# Recognition of a strand edge and its hydrophobic flank in a Helitron_like_N domain-containing protein

A tryptophan in a loop marked one end of the binding site on this target, a Helitron_like_N domain-containing protein from Spirurina. Beyond it lay a strand edge, a patch of phenylalanines and a helix bearing leucines and arginines.

Target sequence: MPTFYVMNPPDLRDASARARLNELIYRLEHTEYSIGRVSTNFWLWEYQRFLNDFPNITYTTGFYDQKNLYDFFSQFDYQQYRPHVKMSANSSNGEPCIQAFTFQTSFYGLDSWDKRQVCF

Starting 65-residue minibinder: GRDTATVIAVWDDKNKKMIIIIDLKGDFNDETYKILKATLKVFRDSSGEDIDPDDFKALVKELLQ

Folding the sequences together gives this model.
Amino acid sequence: MPTFYVMNPPDLRDASARARLNELIYRLEHTEYSIGRVSTNFWLWEYQRFLNDFPNITYTTGFYDQKNLYDFFSQFDYQQYRPHVKMSANSSNGEPCIQAFTFQTSFYGLDSWDKRQVCF
Amino acid sequence: GRDTATVIAVWDDKNKKMIIIIDLKGDFNDETYKILKATLKVFRDSSGEDIDPDDFKALVKELLQ
Repeated sequence: MPTFYVMNPPDLRDASARARLNELIYRLEHTEYSIGRVSTNFWLWEYQRFLNDFPNITYTTGFYDQKNLYDFFSQFDYQQYRPHVKMSANSSNGEPCIQAFTFQTSFYGLDSWDKRQVCF
Repeated sequence: GRDTATVIAVWDDKNKKMIIIIDLKGDFNDETYKILKATLKVFRDSSGEDIDPDDFKALVKELLQ
């Protein structure tokens, strides 16, 4: 199963940038031999669900608000996503900046390397 | 273009998995997707073969034409 390591993403505070990124992943899910959405593991979709489940005040404090991101990663159900995201503080204001992240989506026929190396 | 996204596919022998590195350079477009699609197709078509990286890149470029 391939892991996609995304460097230098656009600013995810911009809803248009998020929509374009979601579209890129959607197109990957519909490529030849894709297993589809059931195989996709992407922290950003879980983060948006987390924000939707909390009072509307989280939307007014900003998408990258450090409290929102740290609260998300501190939740038992979501702490598994912390290694998927590389963050740094913006040196001028201390707000988190997403520098890189990973996501996973799977494809049929990409496991023949495993077959050559695993003989039971 | 001037800031074309970079896509690199590597096999991680330690963890026995494929890693696809995408440098979006702050933006991306349909070319990014086309490169990703071609890379995945070559990797799948060459699965189980020992392909030199330069030959891999040439096959990807051929699909993009």

All structures and binding outcomes here were computed, and nothing was measured.

In the starting design, which was the first baseline, the binder's second strand paired with the target strand from Thr3 to Met7. Its first helix lay alongside, reaching toward the target's Trp113.

## The loop after the strand and the first helix

The first variant, L24Y, replaced a binder leucine that packed against the target's Val6 and Pro9 and shared a backbone hydrogen bond with Met7. Predicted affinity decreased. No reliable pose emerged, perhaps because the ring was too bulky for this corner.

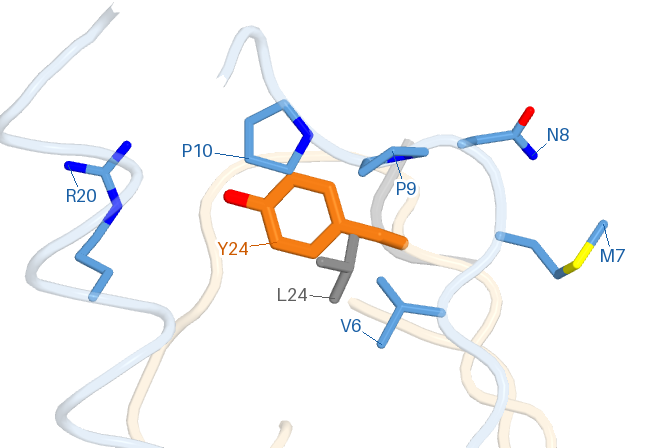
L24Y near the target's Val6, Met7 and Pro9, with the old side chain gray, the new one orange and target residues blue. The close-ups each come from a single predicted structure, whose polar contacts are dashed; the discussion ignores those that don't recur across predictions.

L24F altered the same leucine, together with F43D and R44E in the helix. Binder Phe43 had rested on the target's Trp113, while Arg44 lay against target Tyr33 and hydrogen-bonded to the Tyr108 backbone. Predicted affinity decreased sharply, and the binder could not be placed with confidence. Crowding or the new acids might have been responsible.

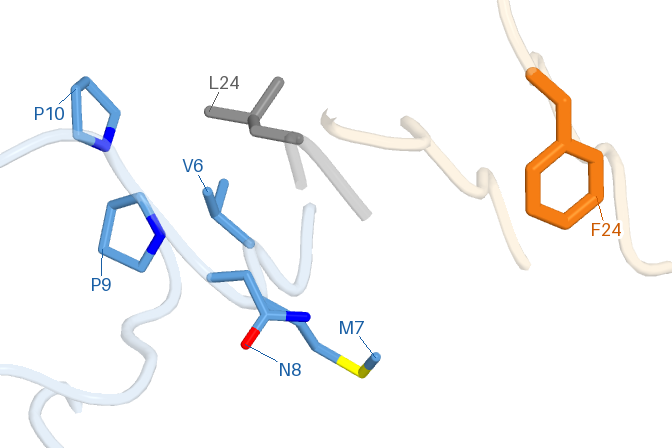
L24F, laid onto the earlier pose, near the target's Val6, Met7 and Pro9.

L40W enlarged a helix leucine that sat against the target's Phe4 and Phe107. A large decrease in predicted affinity followed, with no dependable pose. The indole probably needed more room than this patch offered.

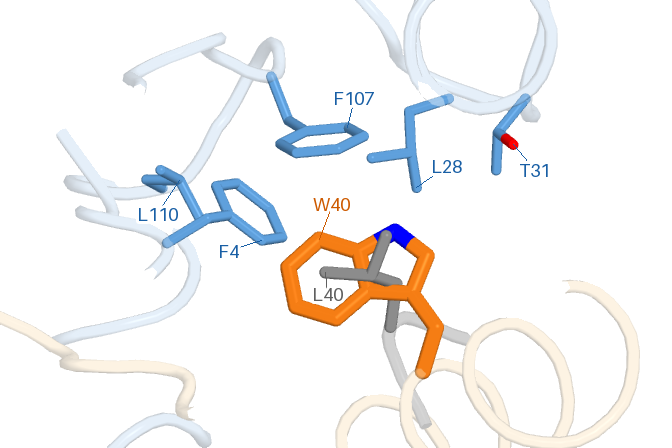
L40W beside the target's Phe4 and Phe107.

F43Y added a hydroxyl to the binder ring touching target Trp113. Predicted affinity stayed about level, so the baseline stood. The tyrosine leaned on the target's Leu110 instead, apparently an even trade.

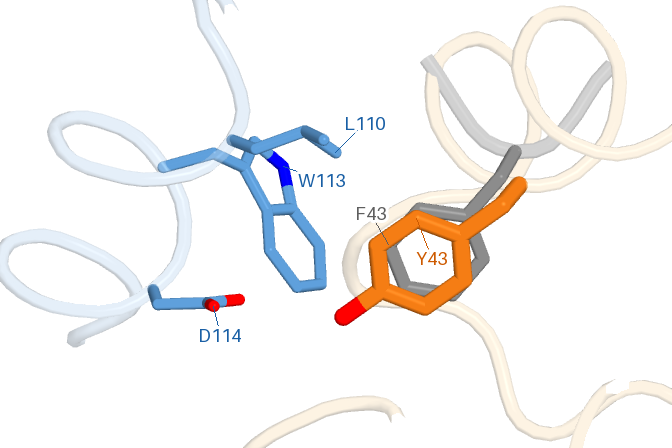
F43Y near the target's Leu110 and Trp113.

The next variant combined L24R, Y33E and E49D. Binder Leu24 had covered the target's Val6 and Pro9, binder Tyr33 had lain across target Leu24, Arg27 and Thr31, and Glu49 only grazed Arg116. Predicted affinity decreased steeply. The pose became uncertain, plausibly because charges now faced nonpolar surfaces, though no swap was isolated.

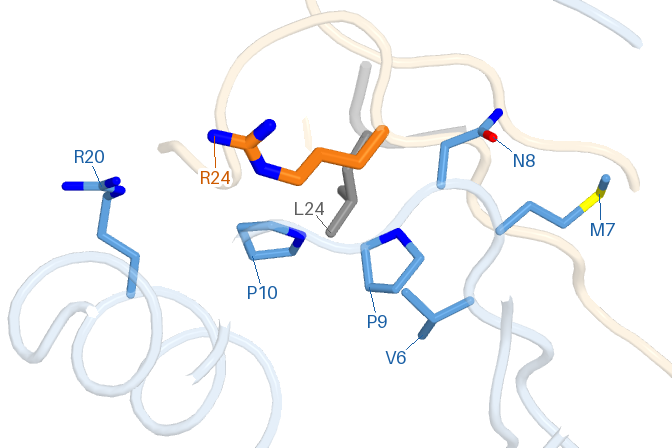
L24R near the target's Val6, Met7 and Pro9.

R44K exchanged the binder arginine that met the target's Tyr33 and Tyr108 backbone. The swap left predicted affinity essentially unchanged and was not kept. Lysine preserved both interactions, suggesting that either long, basic side chain served, although binder Leu36 lost touch with target Leu24.

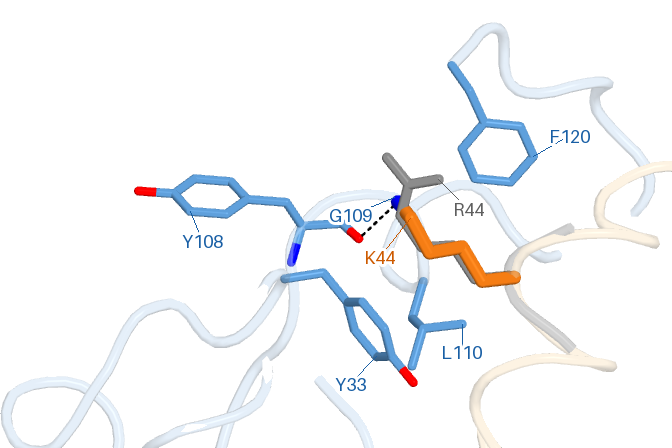
R44K beside the target's Tyr33 and Tyr108.

## The paired strand

I20V shortened a binder residue that packed on the target's Phe4 and formed backbone hydrogen bonds with Thr3 and Tyr5. Predicted affinity held steady, as did the baseline. Valine retained these contacts, so the extra carbon seemed dispensable.

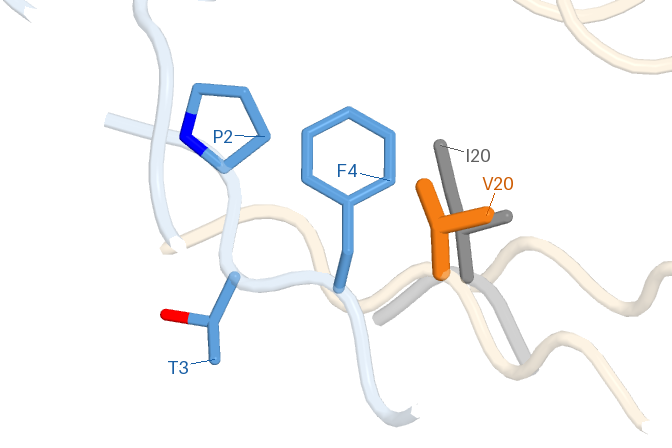
I20V beside the target's Thr3 and Phe4.

Just past the strand, K25R replaced a lysine that merely brushed the target's Met7 and Asn8. There was no appreciable change in predicted affinity, and the swap was dropped. Arginine remained equally peripheral. Elsewhere, binder Met18 reached target Leu110, while the binder's Leu24 and Phe43 slipped off Pro9 and Trp113, respectively.

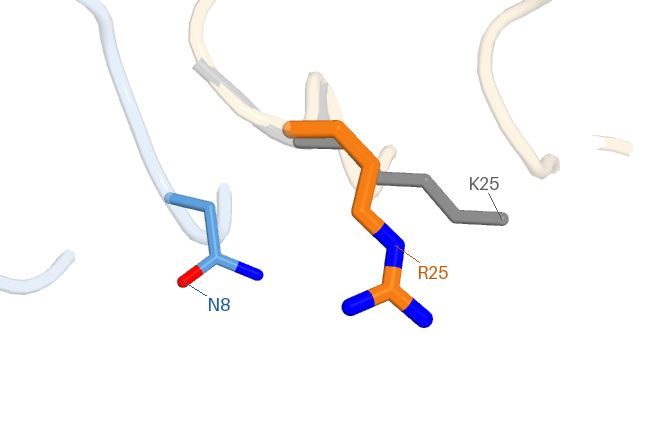
K25R near the target's Asn8.

I22V trimmed a strand isoleucine that touched the target's Phe4 and paired through its backbone with Tyr5 and Met7. Predicted affinity increased, and this variant became the baseline. Valine kept the hydrogen bonds but gave up Phe4. The contacts did not explain the gain, though a smaller side chain may have let the strands settle together.

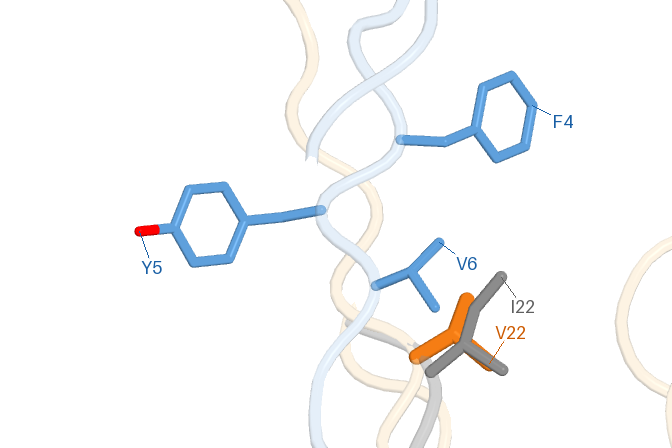
I22V beside the target's Phe4, Tyr5 and Val6.

## The helices and the aromatic flank

F43A removed the binder ring that packed on target Trp113, at a position whose backbone now also hydrogen-bonded to that residue. An increase in predicted affinity carried the swap forward alongside I22V. Alanine only skimmed the target's Leu110. Since tyrosine had been neutral, a ring here may have cost more in fit than it returned in packing.

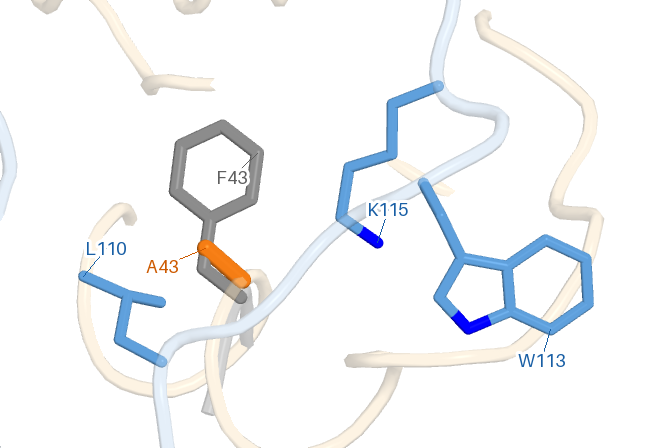
F43A near the target's Leu110 and Trp113.

L40V shrank the binder leucine facing the target's Phe4 and Phe107. Predicted affinity was about the same, so leucine remained. Valine still reached both rings, suggesting that a compact aliphatic group sufficed. Binder Leu36 gained target Phe4, while Trp11 and Met18 lost the target's Lys115 and Leu110, respectively.

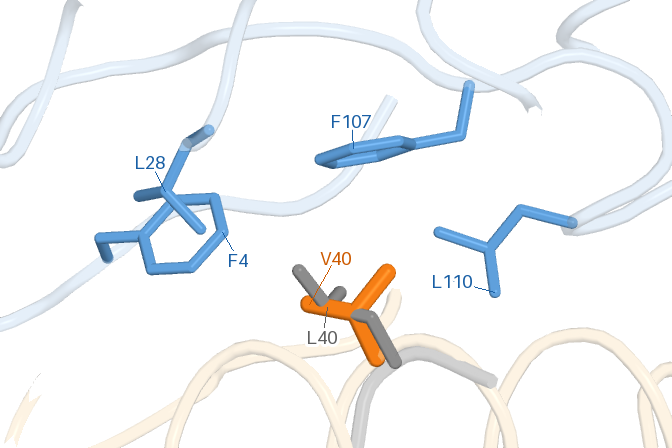
L40V beside the target's Phe4 and Phe107.

In the binder's second helix, F56W replaced a ring that touched target Val118. This time predicted affinity decreased. The tryptophan met the target's Trp113 instead, and its bulk may have disturbed the fit at this end of the site.

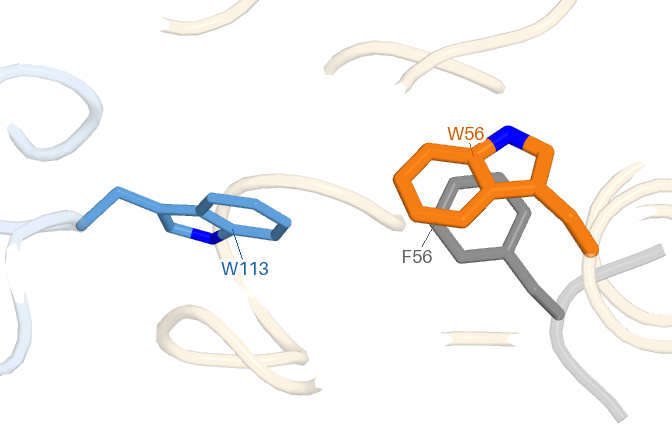
F56W near the target's Trp113, with the old binder laid onto the new pose.

## The target helix and the adjoining loop

Y33L replaced the binder tyrosine spanning the target's Leu24, Arg27, Leu28 and Thr31. The result was a decrease in predicted affinity. Leucine fell short of Thr31, and binder Phe28 lost its packing on target Pro10 and its backbone hydrogen bond to Arg20. The tyrosine had probably helped to position the neighboring loop.

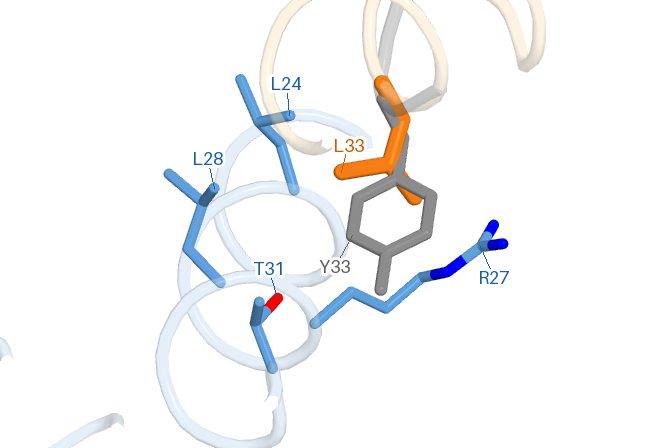
Y33L against the target's Leu24, Arg27, Leu28 and Thr31.

R2P, L24T and L36M came together. Binder Arg2 had no lasting target contact, binder Leu24 lay on Val6 and Pro9, and Leu36 touched the target's Leu24 and Leu28. Predicted affinity increased, and all three entered the baseline.

Pro2 of the binder stayed clear of the target. Thr24 kept the backbone bond to Met7 and added a hydrogen bond to the Asn8 backbone, while Met36 extended its packing to Phe4. Binder Phe28 left target Leu24 and gained Val6, Pro9 and Phe101, although the binder's Trp11 and Asp23 lost their packing on Lys115 and Met7, respectively. The smaller threonine may have made room for the ring, but no swap could be credited alone.

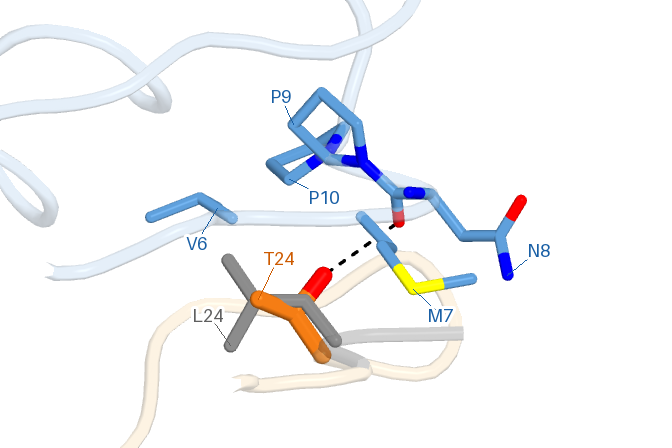
L24T near the target's Val6, Met7, Asn8 and Pro9.

F28L, Y33L and K37Q followed. Binder Phe28 had nestled among the target's Val6, Pro9, Pro10, Arg20, Leu21 and Phe101, while binder Tyr33 covered the target helix and Lys37 touched Thr31. Predicted affinity decreased. The leucine at position 28 reached only Pro10 and Leu21, and binder Asp27 lost its salt bridge to Arg20. Leu33 again missed Thr31, though Gln37 hydrogen-bonded to it. Reduced packing was the likely cost.

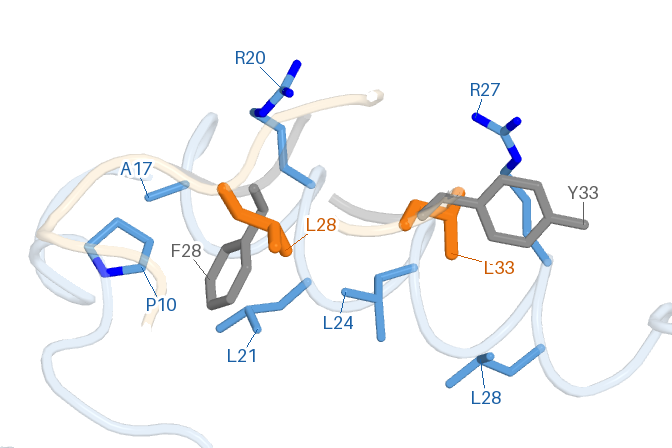
F28L and Y33L near the target's Pro10, Leu21, Leu24 and Arg27.

D23N, F28N and L40N placed asparagines at the binder's hydrogen bond to target Asn8, in the pocket around Pro9, and against Phe4 and Phe107. Predicted affinity decreased greatly. No convincing pose remained, probably because polar amides suited the two hydrophobic sites poorly.

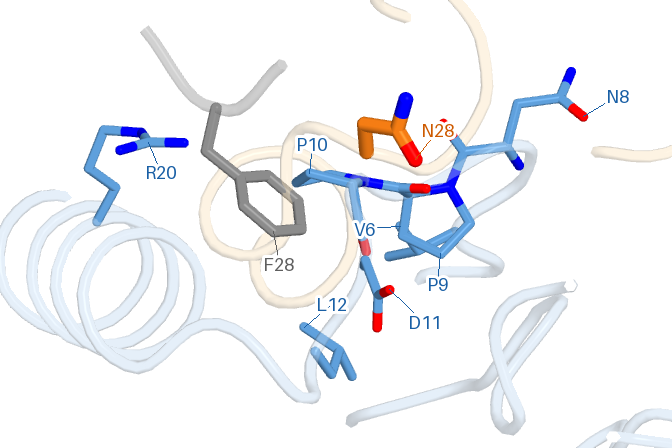
F28N, laid onto the earlier pose, near the target's Val6, Pro9, Pro10 and Arg20.

Y33W, L40N and S47T altered the binder tyrosine on the target helix, the leucine on Phe4 and Phe107, and a serine that hardly met Trp113. Here the decrease in predicted affinity was large, and the placement was unresolved. Asn40 was again a suspect, although the larger ring could also have interfered.

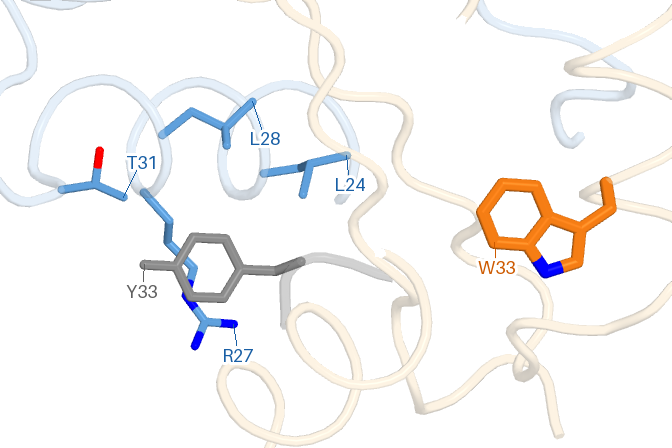
Y33W, laid onto the earlier pose, near the target's Leu24, Arg27, Leu28 and Thr31.

## The phenylalanine patch

L40F replaced the binder leucine against the target's Phe4 and Phe107. Predicted affinity decreased markedly, without a trustworthy pose. With tryptophan faring similarly and valine tolerated, the space appeared too tight for an aromatic ring.

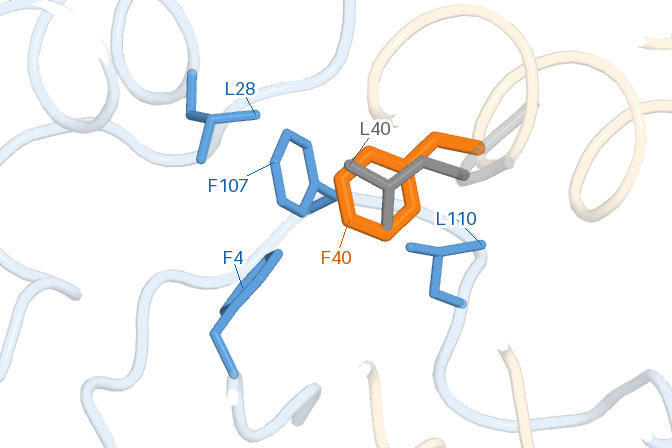
L40F beside the target's Phe4 and Phe107.

## What the site favored

The best design carried R2P, I22V, L24T, L36M and F43A. Its predicted affinity was far above that of the start, and its interface was modelled with confidence.

Final sequence: GPDTATVIAVWDDKNKKMIIIVDTKGDFNDETYKIMKATLKVARDSSGEDIDPDDFKALVKELLQ

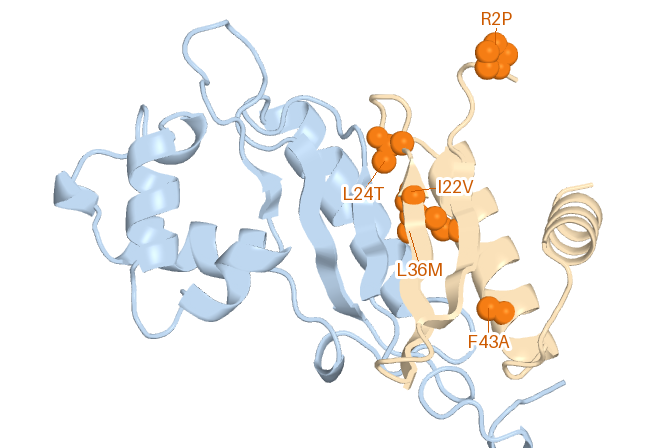
The final complex, with the target pale blue, the binder pale orange and side chains that differ from the start as orange spheres.

The predictions favored a binder strand paired along the target's Thr3 to Asn8, with valine at binder position 22 and either isoleucine or valine at 20. The best loop combined a small, hydrogen-bonding Thr24 with Phe28 in the pocket around target Pro9 and Phe101. Binder Asp27 and Asp30 paired with the target's Arg20 and Arg27, though neither was varied.

Along the binder helix, the predictions favored Tyr33 across the target helix, a flexible hydrophobic residue such as Met36, leucine or valine at 40, alanine at 43, and arginine or lysine at 44. They argued against aromatic rings at binder positions 24 and 40, leucine at 33 and tryptophan at 56. Charged or amide side chains on the hydrophobic patches also looked unfavorable, although that evidence came only from combined swaps.